Client: The target is an HTH luxR-type domain-containing protein from Gordonibacter.

Target sequence: MSSKPSGEPKRADTPWRRTCRGIAELYKLSPRETEIFFLIAKGRNAEYVQQKLVISMHTAKTHIANIYHKLGVHSSQEMLSLIEMFREEDIKSQKQD

Starting nanobody: EVQLVESGGGLVQAGGSLRLSCVASGISSLSALMAWYRQPPGNERDWVATIHNTVTRYADSVKGRFTVSRDNAKNTLYLQMNSLEPEDTATYYCWDYYNNIWGQGTLVTVSS

Predicted starting complex, target first:
């Protein structure tokens, strides 16, 4: 058995997460905003973000609002629509290879 | 009600250029998320380019040759197509993702 239990890289991203990472890079989300973005992109609400990251509700909502502002979206529906469209485009690009 | 009308298609020789326009009516401004798709004869509709506010993305097959842009004052989306190839022959559609509205399409034929 390998003697490298703590040094292994993270598992490869799911297609959804890869698309979300690309969006985070393209729209220049901070590391903290990217972390929160991965949670809300899965449909998690501010309460989940608060508990998961051990931050105040106010701080969680502020980060989410900043993410929305940087993405140029005004609701979770618009955010999810952006991710969905970019994912379909990513699929089309991979399919052409 | 929102309507999209594409124009600017036509017959062009390989290596040529065309500029497509997509004019939106029934709204005060273009939606933030707009796209161009194309349907080659006898094939499925393929993604070409997307613009979200000022951020653009392109299919690999058109990257470097096509440029999507918008003029919000005219409620118009553009697709500048350069270095056209016969494989670019298709009916080109604009799409307003948030309203889920497609235009009627404009035919581009690229002859060799």
């Amino acid at each position: 058995m390998s003697s490298k239990p703590s040094g292994e890289p993270k598992r490869a991203d799911t297609p959804w997460r890869r698309t979300c990472r690309g969006i985070a890079e393209l729209y220049k989300l901070s590391p903290r905003e990217t972390e929160i973005f991965f949670l809300i992109a899965k449909g998690r609400n501010a309460e989940y973000v608060q508990q998961k990251l051990v931050i105040s509700m106010h701080t969680a909502k502020t980060h989410i609002a900043n993410i929305y502002h940087k993405l140029g979206v005004h609701s979770s529906q618009e955010m999810l629509s952006l991710i969905e469209m970019f994912r379909e485009e990513d699929i089309k690009s991979q399919k052409q290879d | 009600e929102v309507q999209l009308v594409e124009s600017g298609g036509g017959l062009v020789q390989a290596g040529g250029s065309l500029r497509l326009s997509c004019v939106a009516s029934g709204i005060s401004s273009l939606s933030a998320l707009m796209a161009w798709y194309r349907q080659p004869p006898g094939n499925e509709r393929d993604w070409v380019a997307t613009i979200h506010n000022t951020v653009t993305r392109y299919a690999d097959s058109v990257k470097g040759r096509f440029t999507v842009s918008r003029d919000n004052a005219k409620n118009t989306l553009y697709l500048q197509m350069n270095s056209l190839e016969p494989e670019d022959t298709a009916t080109y559609y604009c799409w307003d993702y948030y309203n889920n509205i497609w235009g009627q399409g404009t035919l581009v034929t690229v002859s060799s």

Consultant: All structures and outcomes here are computed, and none is measured in the laboratory.

Client: The first step is N53H in CDR2, numbering sequentially along each chain. Binder Asn53 only grazes target Leu71 and Gly72. Is weaker binding predicted?

Consultant: No, better binding is predicted. His53 rests against target Gly72 and hydrogen-bonds to its backbone, probably because the larger side chain reaches this loop more easily. This design becomes the baseline.

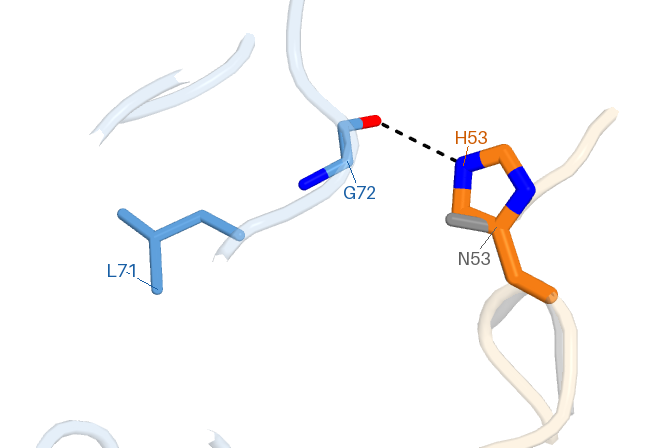
N53H beside target Leu71 and Gly72, with the old side chain gray, the new one orange and target residues blue. Dashes in these pictures mark polar contacts in a single prediction; the text counts only contacts that most of the models share.

Client: Binder Tyr98, in CDR3, brushes target Glu78 and Ser81. Is Y98F good or bad for binding?

Consultant: Neither, by prediction, so the baseline stays. Phe98 sits closer against both residues, while binder Trp47 loses contact with target Lys92. The hydroxyl seems dispensable.

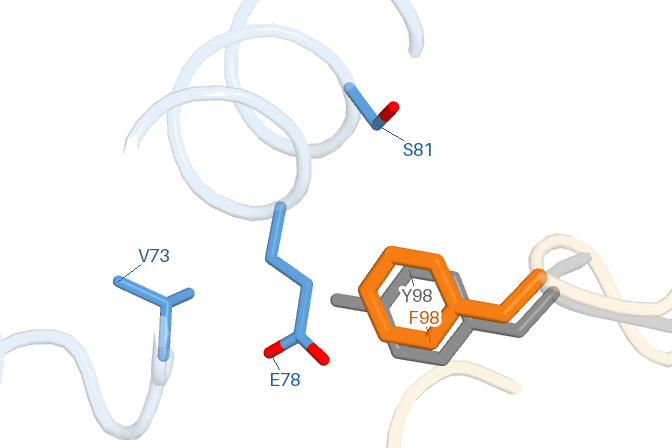
Y98F beside target Val73, Glu78 and Ser81.

Client: Binder Arg57, in CDR2, touches target Leu26 and Phe86, hydrogen-bonds to the Phe86 backbone, and forms salt bridges with Glu89 and Asp90. Is the R57Y variant predicted to bind more tightly?

Consultant: No, predicted binding is far weaker, and no reliable pose emerges. A neutral tyrosine presumably cannot replace the positive charge facing two carboxylates.

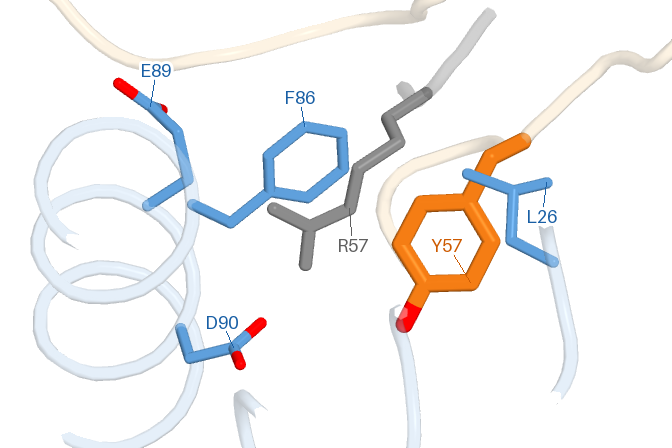
R57Y beside target Leu26, Phe86, Glu89 and Asp90.

Client: Would you expect R57Q, replacing that same salt-bridging arginine, to destabilise the complex?

Consultant: Yes, severe destabilisation is expected, and the binder's placement is uncertain. Glutamine can donate hydrogen bonds but has no charge, which suggests that polarity alone is insufficient.

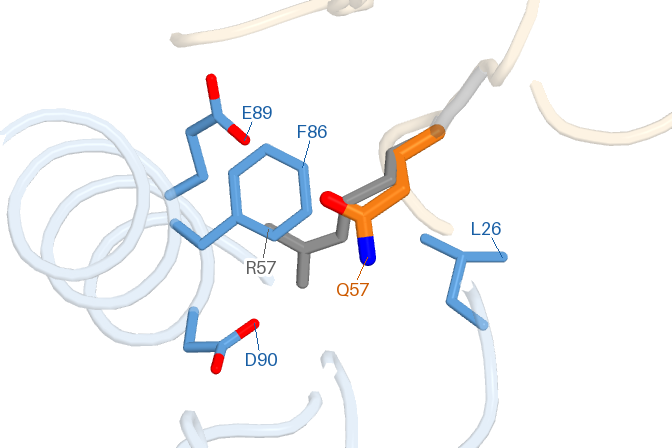
R57Q laid onto the baseline pose, near target Phe86, Glu89 and Asp90.

Client: Y98H replaces the binder tyrosine skimming target Glu78 and Ser81. Is this variant expected to be worse at binding than the baseline?

Consultant: Yes, it is predicted to be much worse, with no dependable pose. Histidine's smaller, more polar ring may fit poorly, though such light contacts hardly explain so large a loss.

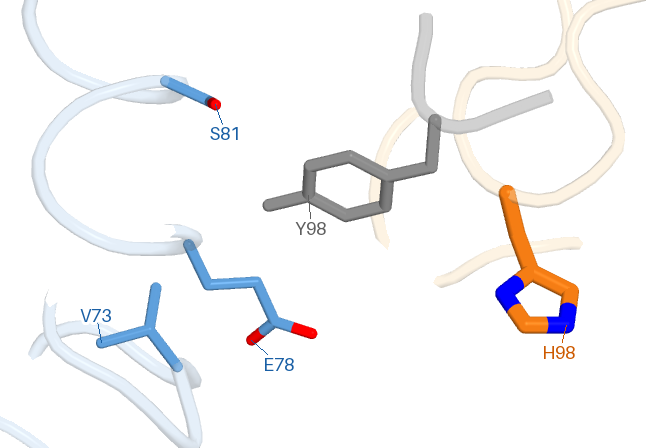
Y98H beside target Val73, Glu78 and Ser81.

Client: Next is L33Y+H52D+H53K+R57F. Binder Leu33, in CDR1, lies against target Leu82 and Met85. Binder His52, in CDR2, touches target Tyr27, Gly72 and Leu82, hydrogen-bonding to Tyr27. Binder His53 holds target Gly72, and Arg57 the acidic pair. Can you tell me whether this damages the interface?

Consultant: Yes, modelled binding suffers greatly, and no contacts can be trusted. Losing the salt bridges is a plausible cause, but the four changes cannot be separated.

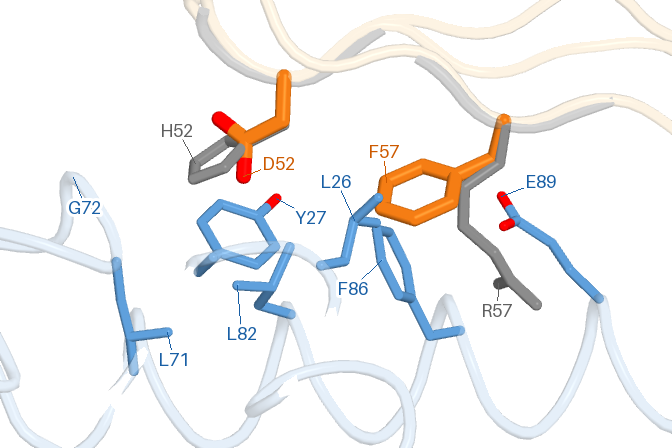
H52D+R57F laid onto the baseline pose, near target Tyr27, Gly72, Phe86 and Glu89.

Client: Y98S removes the binder ring beside target Glu78 and Ser81. Is poorer binding expected?

Consultant: Yes, much weaker binding is predicted. Ser98 makes no lasting contact, and the binder shifts. Its Tyr37 leaves target Lys92, and its Arg57 loses the hydrogen bond to the backbone of target Phe86. The ring may therefore help orient the whole binder.

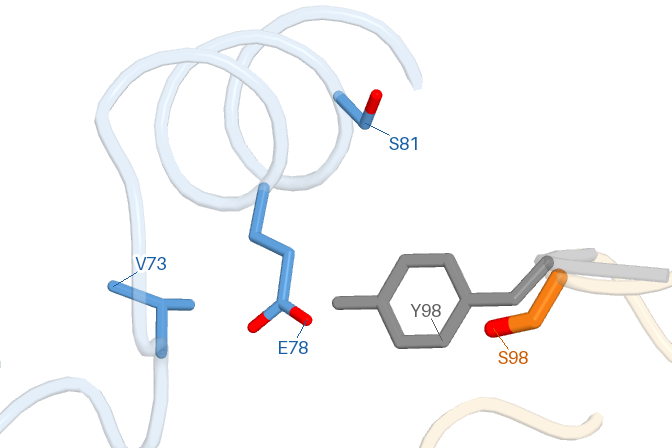
Y98S beside target Val73, Glu78 and Ser81.

Client: Good or bad for binding: Y98R, at that same lightly touching tyrosine?

Consultant: Very bad, by prediction, with no clear binding mode. Arginine could in principle pair with target Glu78, but this position seems to prefer a six-membered aromatic ring.

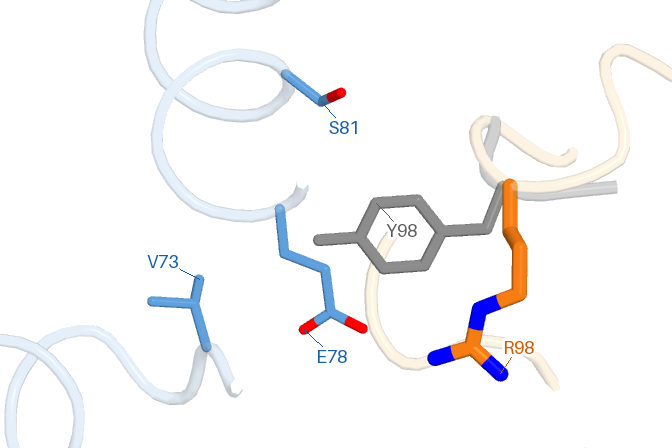
Y98R laid onto the baseline pose, near target Val73, Glu78 and Ser81.

Client: R57H replaces the binder arginine bridging target Glu89 and Asp90. Is this variant predicted to bind more tightly than the baseline?

Consultant: No, computed binding is far weaker, and the pose is unresolved. Histidine is shorter and mostly uncharged at neutral pH, so it probably cannot maintain those bridges.

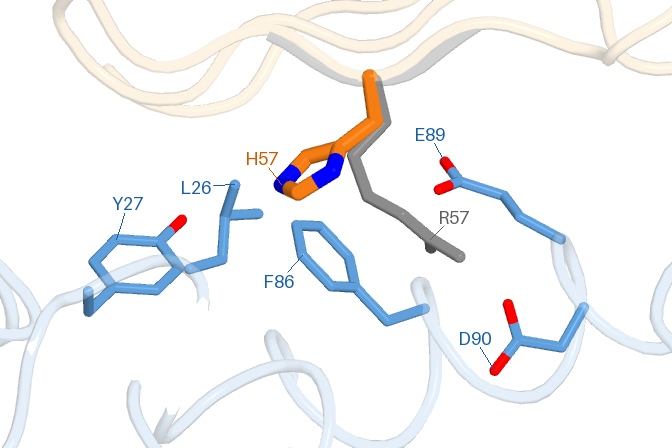
R57H laid onto the baseline pose, near target Phe86, Glu89 and Asp90.

Client: Now take L33S+H52K+W95F+Y97F. Binder Leu33 and the CDR3 residues Trp95 and Tyr97 all meet target Met85. Leu33 also touches target Leu82, Tyr97 touches target Ser81, and binder His52 hydrogen-bonds to target Tyr27. Would you expect a less stable complex?

Consultant: Yes, a far less stable one is expected, without a credible pose. Smaller side chains around target Met85 could weaken the hydrophobic packing, and losing binder His52 could also matter. No single change can be blamed.

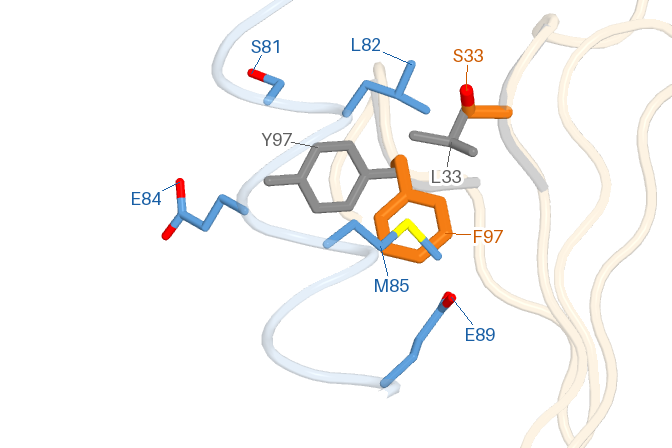
L33S+Y97F laid onto the baseline pose, near target Ser81, Leu82 and Met85.

Client: Binder His52 nestles among target Tyr27, Gly72 and Leu82. Is H52W alone expected to be worse at binding?

Consultant: Yes, it is predicted to be far worse, and the binder cannot be placed reliably. Tryptophan may be too bulky to keep the hydrogen bond to target Tyr27.

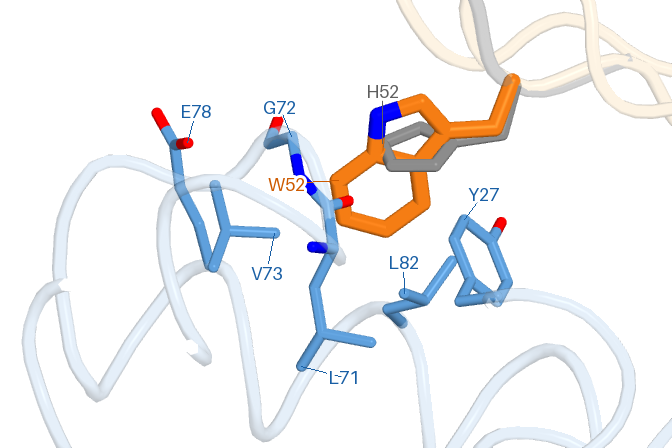
H52W laid onto the baseline pose, near target Tyr27, Gly72 and Leu82.

Client: Consider T50V+H53N+R57S+Y98F. Binder Thr50, in CDR2, hydrogen-bonds to target Glu89. Binder His53, Arg57 and Tyr98 meet the target's Gly72, acidic pair and Glu78 region, respectively. Can you tell me whether the interface is harmed?

Consultant: Yes, predicted binding suffers badly, leaving no convincing pose. Valine lacks threonine's hydroxyl and serine lacks arginine's charge, so target Glu89 may lose two partners, although this step isolates neither. The baseline still carries only N53H.

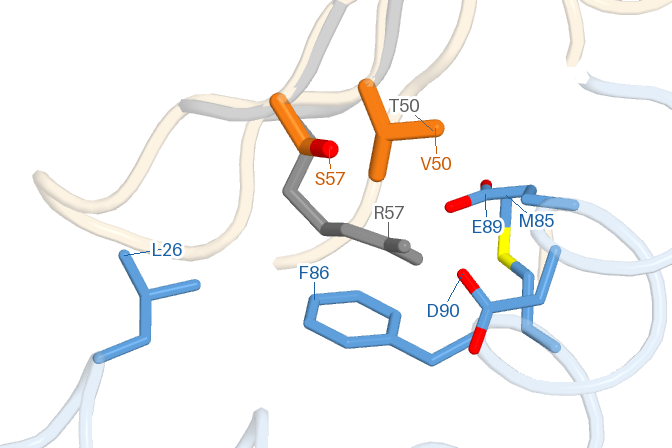
T50V+R57S laid onto the baseline pose, near target Met85, Glu89 and Asp90.

Client: Binder Tyr97 rests on target Ser81 and Met85. Is the Y97K variant expected to bind less well?

Consultant: No, better binding is expected. Lys97 keeps both contacts and adds a salt bridge to target Glu84, so its hydrocarbon stem probably substitutes for the ring while its tip supplies a useful charge. Binder Thr50 now meets target Met85, and binder Tyr98 settles against target Glu78 and Ser81, though binder Tyr37 and Arg45 lose target Lys92. Y97K joins the baseline.

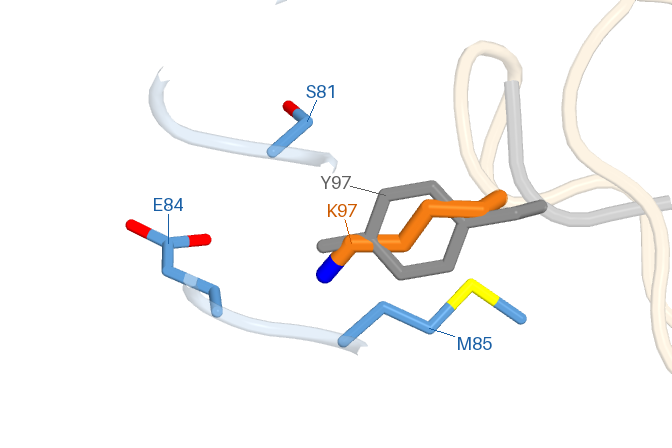
Y97K beside target Ser81, Glu84 and Met85.

Client: Next is S29I+V55I+A59L+Y98F. Binder Ser29 in CDR1 and Ala59 in CDR2 have no persistent target contact. Binder Val55, in CDR2, touches target Leu26 and Tyr27, and binder Tyr98 touches target Glu78 and Ser81. Good or bad for binding?

Consultant: Good, by prediction, and all four enter the baseline. Ile55 keeps valine's contacts and also reaches target Phe86, while binder His52 gains a hydrogen bond to the backbone of target Gly72. Phe98 retains tyrosine's partners, and Ile29 and Leu59 still have none. Fuller hydrophobic packing by Ile55 may contribute, but its share is unknown.

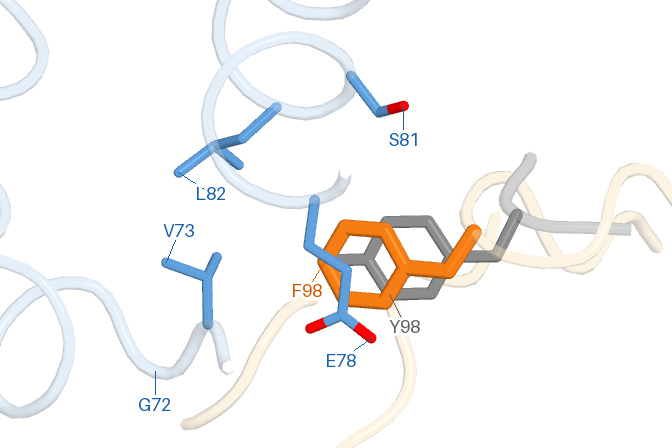
Y98F beside target Val73, Glu78, Ser81 and Leu82.

Client: Binder His52 now hydrogen-bonds to target Tyr27 and the Gly72 backbone, and still touches Leu82. Is H52F predicted to give tighter binding?

Consultant: No, modelled binding is much weaker, with no trustworthy pose. Phenylalanine offers a ring but neither hydrogen bond, suggesting that histidine's ring nitrogens matter.

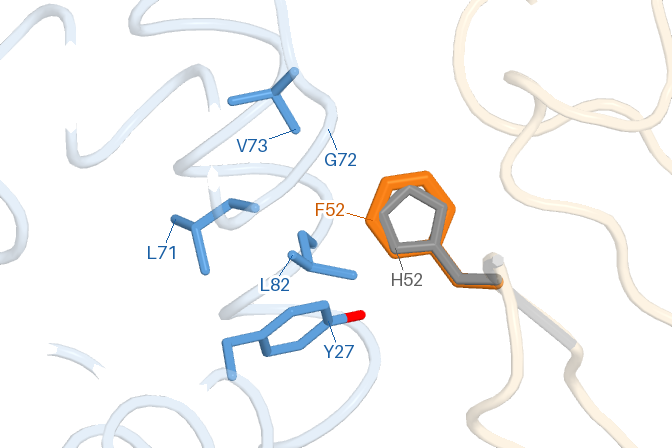
H52F beside target Tyr27, Gly72 and Leu82.

Client: Binder Arg57 still lies against target Phe86 and pairs with Glu89 and Asp90. Would you expect R57V to destabilise the complex?

Consultant: Yes, strong destabilisation is expected. Val57 touches target Phe86 but forms no salt bridges, which is probably the main cost. The loosening spreads: binder Thr50 leaves target Met85, binder Ile55 leaves target Phe86, and binder His53 loses its hydrogen bond to target Gly72.

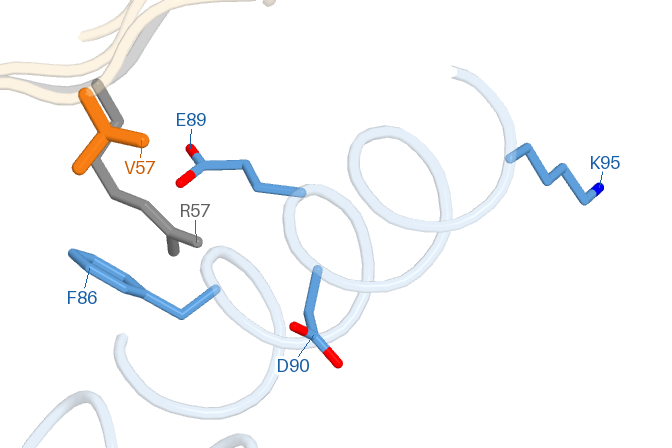
R57V beside target Phe86, Glu89 and Asp90.

Client: Which design is best overall?

Consultant: The one carrying S29I+N53H+V55I+A59L+Y97K+Y98F. It is predicted to bind far better than the starting nanobody, with a confidently modelled interface.

Its sequence: EVQLVESGGGLVQAGGSLRLSCVASGISILSALMAWYRQPPGNERDWVATIHHTITRYLDSVKGRFTVSRDNAKNTLYLQMNSLEPEDTATYYCWDKFNNIWGQGTLVTVSS

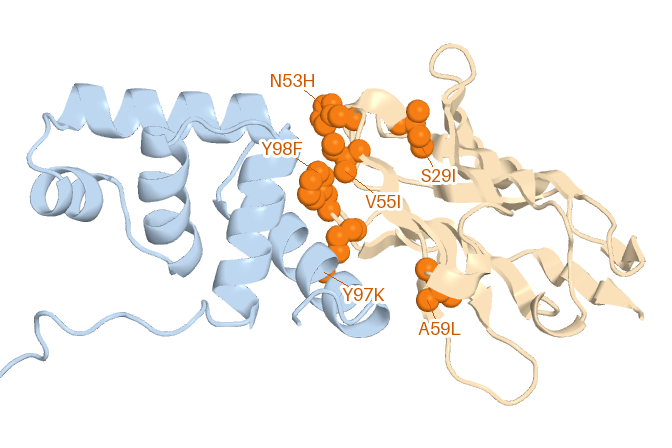
The final complex, with the target pale blue, the binder pale orange and side chains that differ from the start as orange spheres.

Client: What does this target want from a binder?

Consultant: The predictions favor long, positive side chains facing its acidic helix: binder Arg57 for target Glu89 and Asp90, and binder Lys97 for target Glu84. Binder Trp47 and Thr50 add hydrogen bonds to that Glu89. The predictions also favor compact, hydrogen-bonding rings by the target's Gly72 loop, supplied by binder His52 and His53.

In the best model, binder Leu33 and Trp95 cover target Met85, and binder Ile55 meets target Leu26, Tyr27 and Phe86. Hydrophobic side chains seem suitable at these three binder positions, though none is varied alone. Binder position 98 favors phenylalanine or tyrosine.

The predictions argue against trading binder Arg57 for a neutral residue, replacing His52 with tryptophan or phenylalanine, or putting histidine, serine or arginine at position 98, where a nearby target carboxylate is not enough to make a positive charge useful.